# Minibinder design review: a DUF2267 domain-containing protein

A lone arginine stands out in this site on a DUF2267 domain-containing protein from Nostocales, where most other charged side chains are acidic. The starting design, a 79-residue minibinder, meets that surface with its first and third helices.

Target sequence: MQYEEFITHVQSLALSDSRVEAERATRATLETIQERIPAEEVQALAEQLPGEIRNYLETSQGQPGQIFNLQEFINRTSQKENIEPTTAAIHVRAVFAVLQNAVVPEKFASFHAYFSHDYEELFTSASSSEVST

Starting binder: SKAEMIKRELERMLEEVRELFEENRSLLTEDEASEVIKRLKELASELAAASPSDWTDILFKIMKLRGDIVRFVDEALAQ

Folding the sequences together gives this model.
């Protein structure tokens, strides 16, 4: 999946009419992922992604491997985007759905395993199927 | 409007949690099933009465409920 296709899918699933908003949502969500999973899993995820999307992970300056729940994940993403938390949650769901389609299933399952059960809303697949058709 | 789209998405998310529960109900204990039914009814009522300022709290409650159902199911399957 290429950068433009990735962002187009994020925009659709995020219910956004702004490509700039979709790009900002993608960057902020990936920066929060970089903080939440171990550095070696950040690298493994980055290798599955197209160049510009990969760069959001590889250039992120946060400390990796922090442990926090879904509410904190969304609050951090909200702050990085400078938007309200409800909108940030919809953006985070959209980016995770597109990641599921961009990453081979075995690698996405490894990624999923780093997240506690409270994150399960982000790992549903129904919305991404509707976008791909 | 964007507000209408967000409210519809919250309604869809809650309906998906209800479907997840119904699909897996036999794996839950009676106490777990009673808890989920109660929380689903409360969330439906809260969402119907909500203003936009309430949506963040409702969102996190929906997400928490989904996570709890998955945890109950995983615990049952591990036995």
């Amino acid at each position: 999946m290429q950068y433009e296709e990735f962002i187009t899918h994020v925009q659709s699933l995020a219910l956004s009419d702004s490509r700039v908003e979709a790009e900002r949502a993608t960057r902020a969500t990936l920066e929060t992922i970089q903080e939440r999973i171990p550095a070696e899993e950040v690298q493994a995820l980055a290798e599955q992604l197209p160049g510009e999307i990969r760069n959001y992970l590889e250039t992120s300056q946060g400390q990796p491997g922090q442990i926090f729940n879904l509410q904190e994940f969304i609050n951090r993403t909200s702050q990085k985007e400078n938007i309200e938390p409800t909108t940030a949650a919809i953006h985070v769901r959209a980016v995770f759905a597109v990641l599921q389609n961009a990453v081979v299933p075995e690698k996405f399952a490894s990624f999923h395993a780093y997240f506690s059960h409270d994150y399960e809303e982000l790992f549903t697949s129904a919305s991404s199927s509707e976008v791909s058709t | 409007s964007k507000a209408e789209m967000i409210k519809r998405e919250l309604e869809r998310m809650l309906e998906e949690v209800r479907e997840l529960f119904e699909e897996n109900r036999s794996l839950l204990t009676e106490d777990e099933a009673s808890e989920v039914i109660k929380r689903l009814k409360e969330l439906a009522s809260e969402l119907a009465a909500a203003s936009p300022s309430d949506w963040t709290d409702i969102l996190f409650k929906i997400m928490k409920l989904r996570g709890d159902i998955v945890r109950f199911v995983d615990e049952a399957l591990a036995q």

All structures and binding effects here are computed, not measured. Residues belong to the binder unless identified as the target's, and each mutant is compared with the baseline, the best design so far.

## E9Y and S51E

The predicted effect of E9Y with S51E on binding is strongly positive. In helix 1, E9 forms a salt bridge with that arginine, target R93. Y9 instead hydrogen-bonds to it and lies against target L15, I90 and R93, while E16 takes over the salt bridge. Loop position 51 makes no lasting contact either way, so the tyrosine is the likelier contributor, though it is not tested alone. Both swaps enter the baseline.

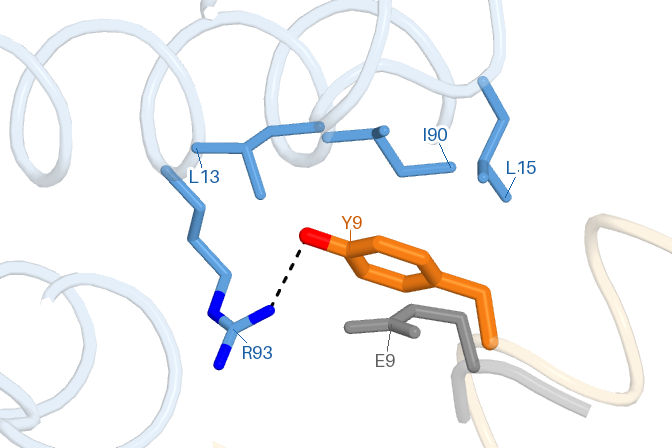
E9Y beside target L15, I90 and R93, with the old side chain gray, the new one orange and target residues blue. Only one of the repeated predictions is pictured each time, with dashes for its possible hydrogen bonds; the description keeps to bonds found in a majority of the models.

## L59G, R66H and R71G

When introduced together, L59G, R66H and R71G are predicted to impair binding severely. In the baseline's helix 3, L59 touches target A89, R66 forms a salt bridge with target E121, and R71 rests on target H117. The mutant has no reliable placement. Two glycines plausibly remove packing and loosen the helix. The baseline stands.

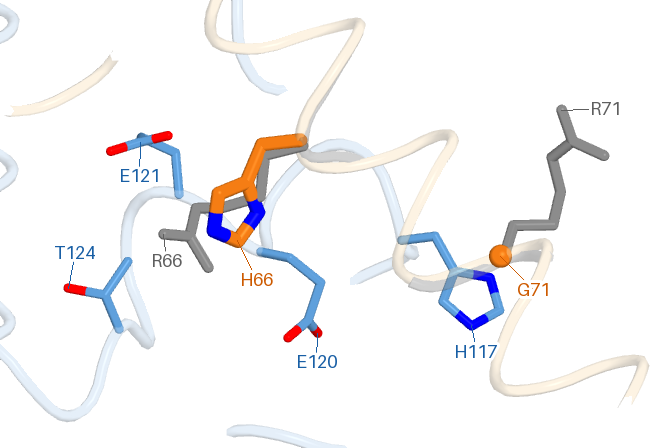
R66H and R71G overlaid on the baseline pose, near target H117, E120 and E121.

## T56D, L59V and K61R

With T56D, L59V and K61R, interaction with the target is expected to be favoured. D56 keeps the threonine's contacts with target P85 and T86 and adds a hydrogen bond to the latter's backbone. Aspartate often suits the exposed backbone amides where a helix begins, which may apply here. Position 59 shifts from target A89 to target T86, which L10 and W55 now also engage, while position 61 still has no steady contact. All three swaps join the baseline and share the credit.

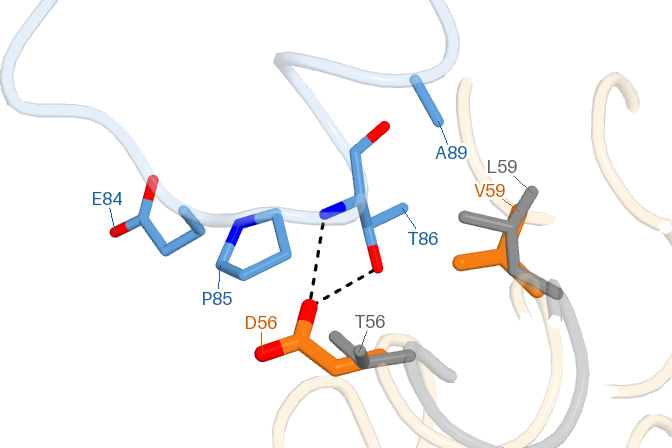
T56D and L59V with target P85, T86 and A89.

## V59K, F60L and D74N

The thing to know about V59K, F60L and D74N is that together they greatly weaken the modelled interaction. Beforehand, V59 touches target T86, F60 covers target Q71, I74 and P85, and D74 hydrogen-bonds to target H117. No dependable pose emerges afterwards, perhaps because lysine puts a charge in a packed spot and leucine covers less surface. None is kept.

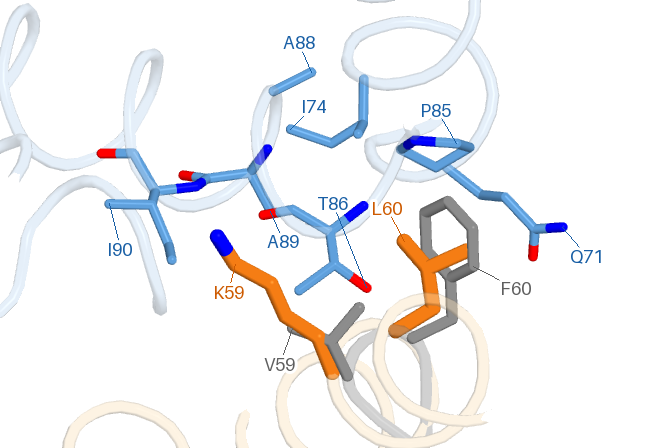
V59K and F60L overlaid on the baseline pose, near target Q71, I74, P85 and T86.

## M5P and D56L

The computed effect of M5P with D56L is strongly negative. M5 normally rests on target L15 and D56 bonds to target T86, but this mutant cannot be placed with confidence. Proline may distort helix 1, and a leucine side chain cannot hydrogen-bond. The baseline is unchanged.

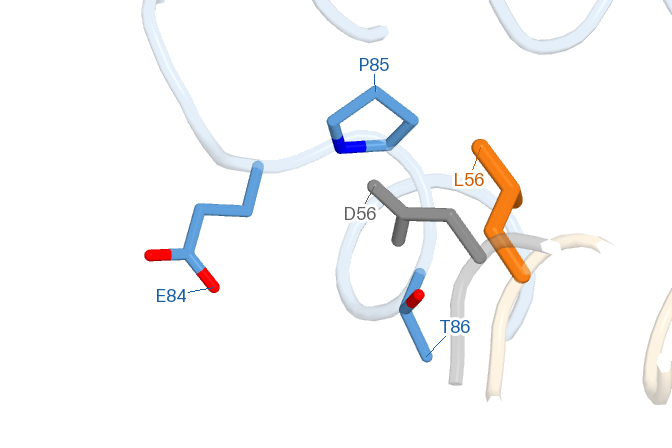
D56L with target E84, P85 and T86.

## E16Q, W55R and R66L

In this binder, E16Q, W55R and R66L impair predicted binding. Q16 replaces the salt bridge to target R93 with a hydrogen bond, and R55 only grazes target T86. L66 retains the packing against target E120, E121 and T124 but forms no salt bridge. Losing two charge pairs may outweigh the new packing by M63, and the swaps are dropped.

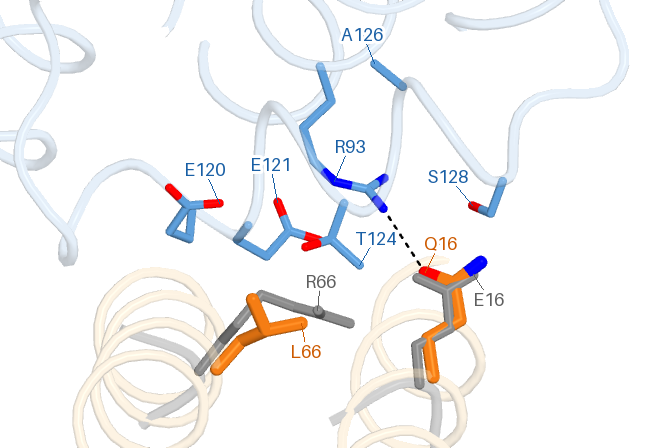
E16Q and R66L with target R93, E120, E121 and T124.

## D56Y, F60Y and R71H

With D56Y, F60Y and R71H, the modelled interaction is heavily disfavoured. Y56 reaches target I74 but loses the side-chain hydrogen bonds to target T86. Y60 keeps only target Q71 among its partners, while H71 still touches target H117. The damage appears to centre on target T86, which also loses contacts from L10, W55 and V59. The baseline holds.

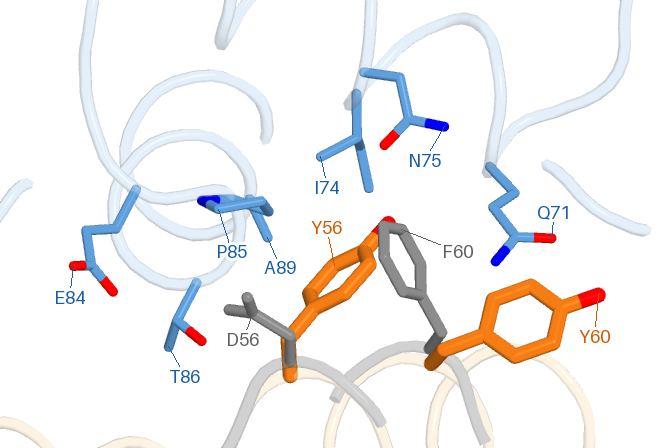
D56Y and F60Y with target Q71, I74, P85 and T86.

## F60H and M63L

The main point about F60H with M63L is that the pair sharply weakens predicted binding. In the baseline, F60 and M63 cover a largely nonpolar patch including target L70, I74, P85 and A89. The mutant finds no convincing pose, so a poor fit for the polar ring or the branched leucine is only an inference. Neither is retained.

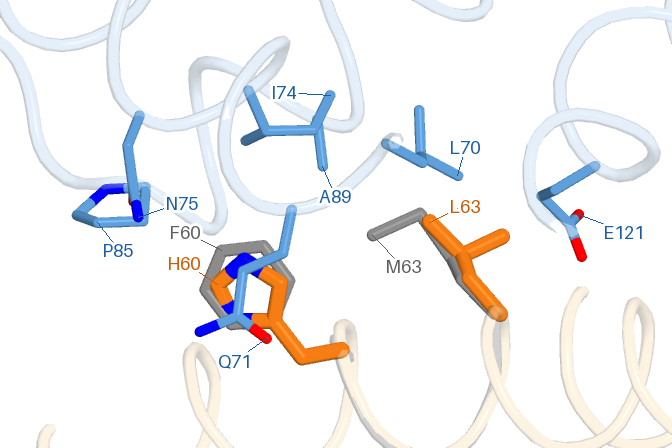
F60H and M63L overlaid on the baseline pose, near target L70, I74, P85 and A89.

## V17P and D56H

The expected effect of V17P with D56H on binding is strongly negative. H56 stays against target P85 but bonds to target T86 only through its own backbone. V17 merely brushes target E121, so any cost of proline probably comes from disturbing helix 1 more than from losing that touch. Both are set aside.

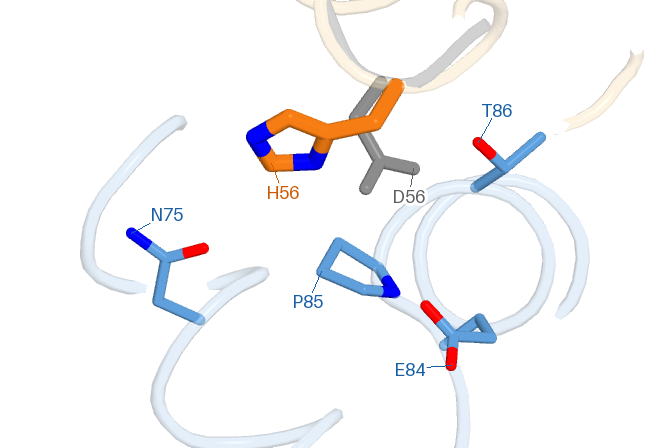
D56H with target E84, P85 and T86.

## M13Q, E16R and R71N

Introducing M13Q, E16R and R71N greatly impairs computed binding. Q13 scarcely reaches target R93 and E121, where methionine packs, and N71 loses hold of target H117. R16 puts a positive charge beside target R93, probably turning attraction into repulsion. The baseline stays.

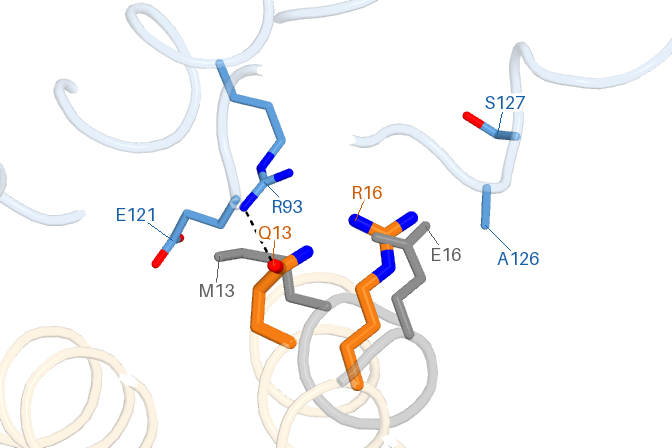
E16R and M13Q with target R93, E121 and A126.

## W55Q, D56Q and G67N

In the W55Q, D56Q and G67N mutant, binding is predicted to be strongly disfavoured. Q55 hardly meets target T86, and Q56 lacks the aspartate's side-chain bonds to it. Where glycine makes little contact, N67 adds hydrogen bonds to the backbone of target D118 and E121, apparently without making up for the losses. Nothing carries forward.

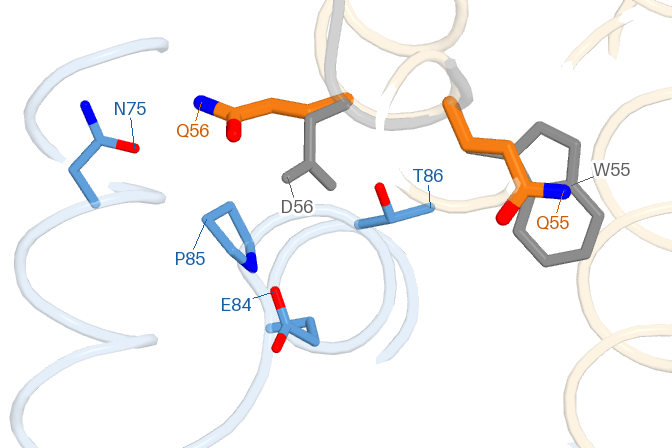
D56Q and W55Q with target E84, P85 and T86.

## E16K, D56N and R66Q

What matters about E16K, D56N and R66Q is that they leave the modelled interaction much weaker. N56 preserves hydrogen bonding to target T86 and adds a bond to target E84. K16 and Q66, however, give up the salt bridges to target R93 and E121. Those losses offer the readier explanation, although the charge at position 56 may also count. The swaps are discarded.

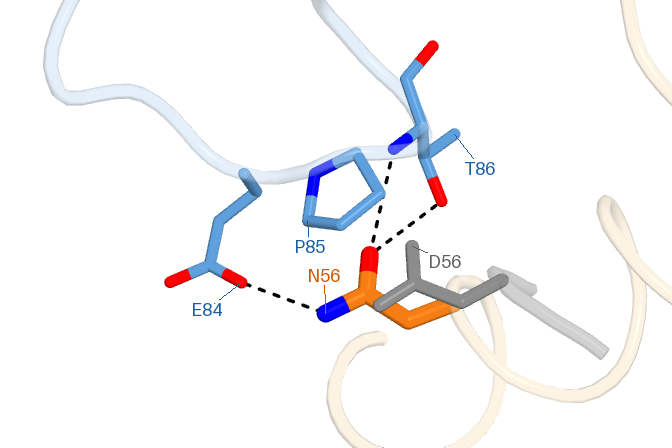
D56N with target E84, P85 and T86.

## Y9F and G67A

The effect of Y9F with G67A on predicted binding is strongly negative. F9 still lies against target I90 and R93, but loses the hydrogen bond to the arginine and the contact with target L15. A67 now presses on target D118. The hydroxyl may position the ring, or the added methyl may crowd a close approach. The baseline remains.

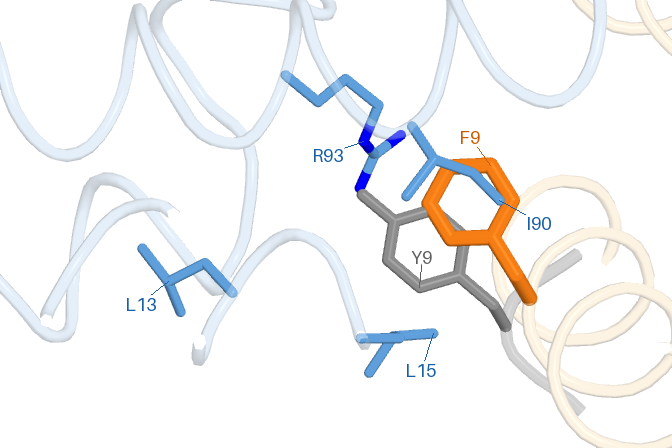
Y9F with target L15, I90 and R93.

## Y9F and E16L

When placed in this binder, Y9F and E16L are expected to impair binding severely. They remove the groups that give target R93 its hydrogen bond and salt bridge, and no trustworthy pose results. This suggests that the arginine needs polar partners as well as packing. Neither swap is adopted.

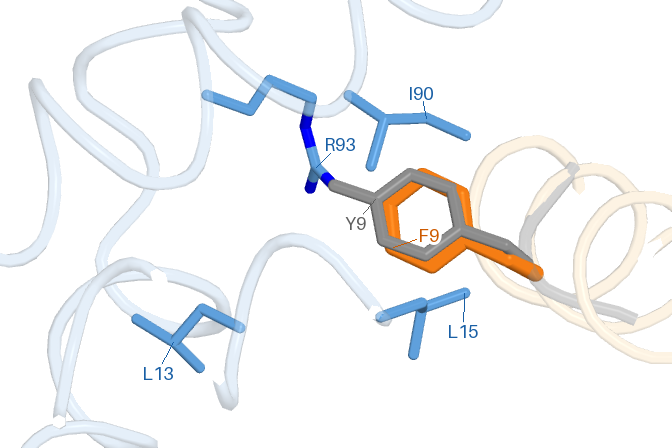
Y9F overlaid on the baseline pose, near target L15, I90 and R93.

## V17M and D56M

With V17M and D56M, the computed interaction is heavily disfavoured. M17 finds no lasting partner. M56 keeps its backbone bond to target T86, but the side-chain bonds go, along with that threonine's contacts from L10, W55 and V59. Nonpolar bulk seems a poor substitute for aspartate, and the baseline is kept.

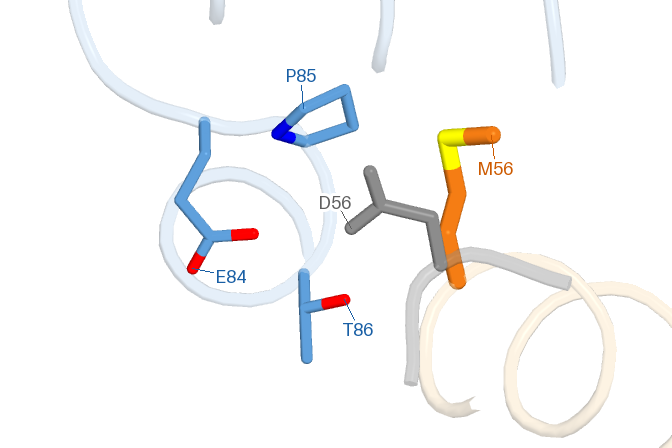
D56M with target E84, P85 and T86.

## E16G and G67N

The thing to know about E16G with G67N is that the pair greatly weakens predicted binding. G16 loses target R93 and A126 and may make helix 1 more flexible. N67 touches target D118, this time without hydrogen bonds, while M13, M63 and R66 each lose some packing. Both swaps are left behind.

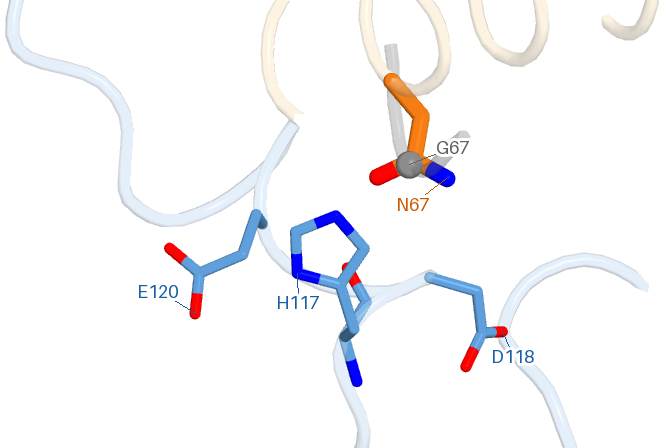
G67N with target H117, D118 and E120.

## F60K and D74E

The modelled effect of F60K with D74E is strongly negative, and the binder docks differently. K60 leaves the phenylalanine's patch and only skims target T86 and I90. E74 loses target H117 and just brushes target Q71. Lysine may be unwelcome on the nonpolar patch, but the changed pose obscures each swap's role. The baseline stands.

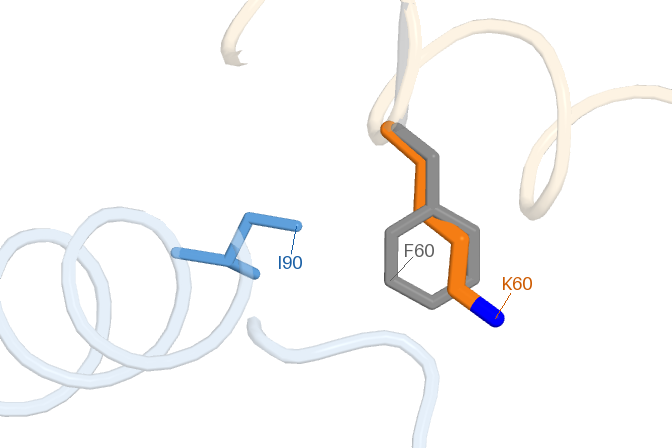
F60K near target I90, with the baseline binder overlaid on the mutant's pose.

## M5Y and D56I

Once introduced, M5Y and D56I are predicted to impair binding. Y5 rests on target L15 as methionine does, while I56 loses the side-chain hydrogen bonds to target T86. The contacts do not explain why this pair costs less than other mutants that replace D56. Neither swap is kept.

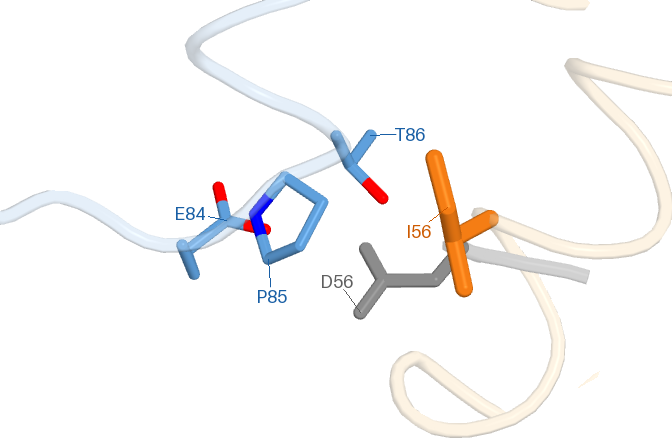
D56I with target E84, P85 and T86.

## The resulting design

The best design carries E9Y, S51E, T56D, L59V and K61R. Its predicted binding is far better than the starting binder's, and its interface is modelled with confidence.

Final binder: SKAEMIKRYLERMLEEVRELFEENRSLLTEDEASEVIKRLKELASELAAAEPSDWDDIVFRIMKLRGDIVRFVDEALAQ

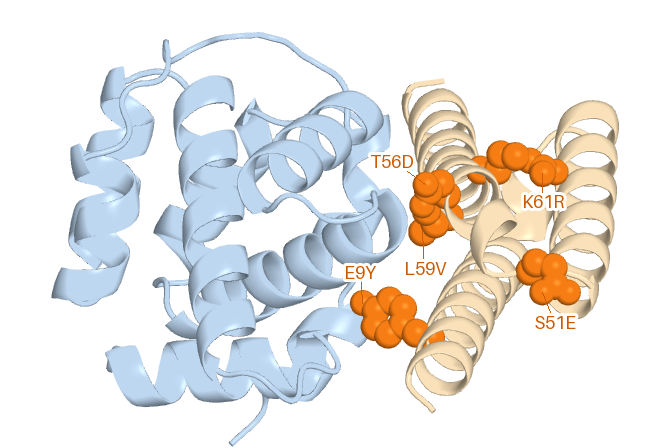
The final complex, with the target pale blue, the binder pale orange and side chains that differ from the start as orange spheres.

## What this target wants

Because no swap is tested alone, these preferences are inferred from combinations. Around target R93, the predictions favour a hydrogen-bonding aromatic at binder position 9, an acid at 16 and methionine packing at 13. At target P85 and T86, they favour a short hydrogen-bond acceptor at binder position 56, with aspartate best supported, flanked by W55 and V59.

Further along helix 3, the favoured design keeps F60 and M63 on the nonpolar patch, R66 paired with target E121, glycine at 67, and V70, R71 and D74 against target H117. E51 and R61 have no evident interface role.

The predictions argue against neutral or positive residues at 16, bulky or nonpolar ones at 56, polar ones at 60, and new prolines or glycines in the contacting helices. Above all, they favour preserving the polar bonds to target R93 and T86 while keeping the neighbouring nonpolar surface covered.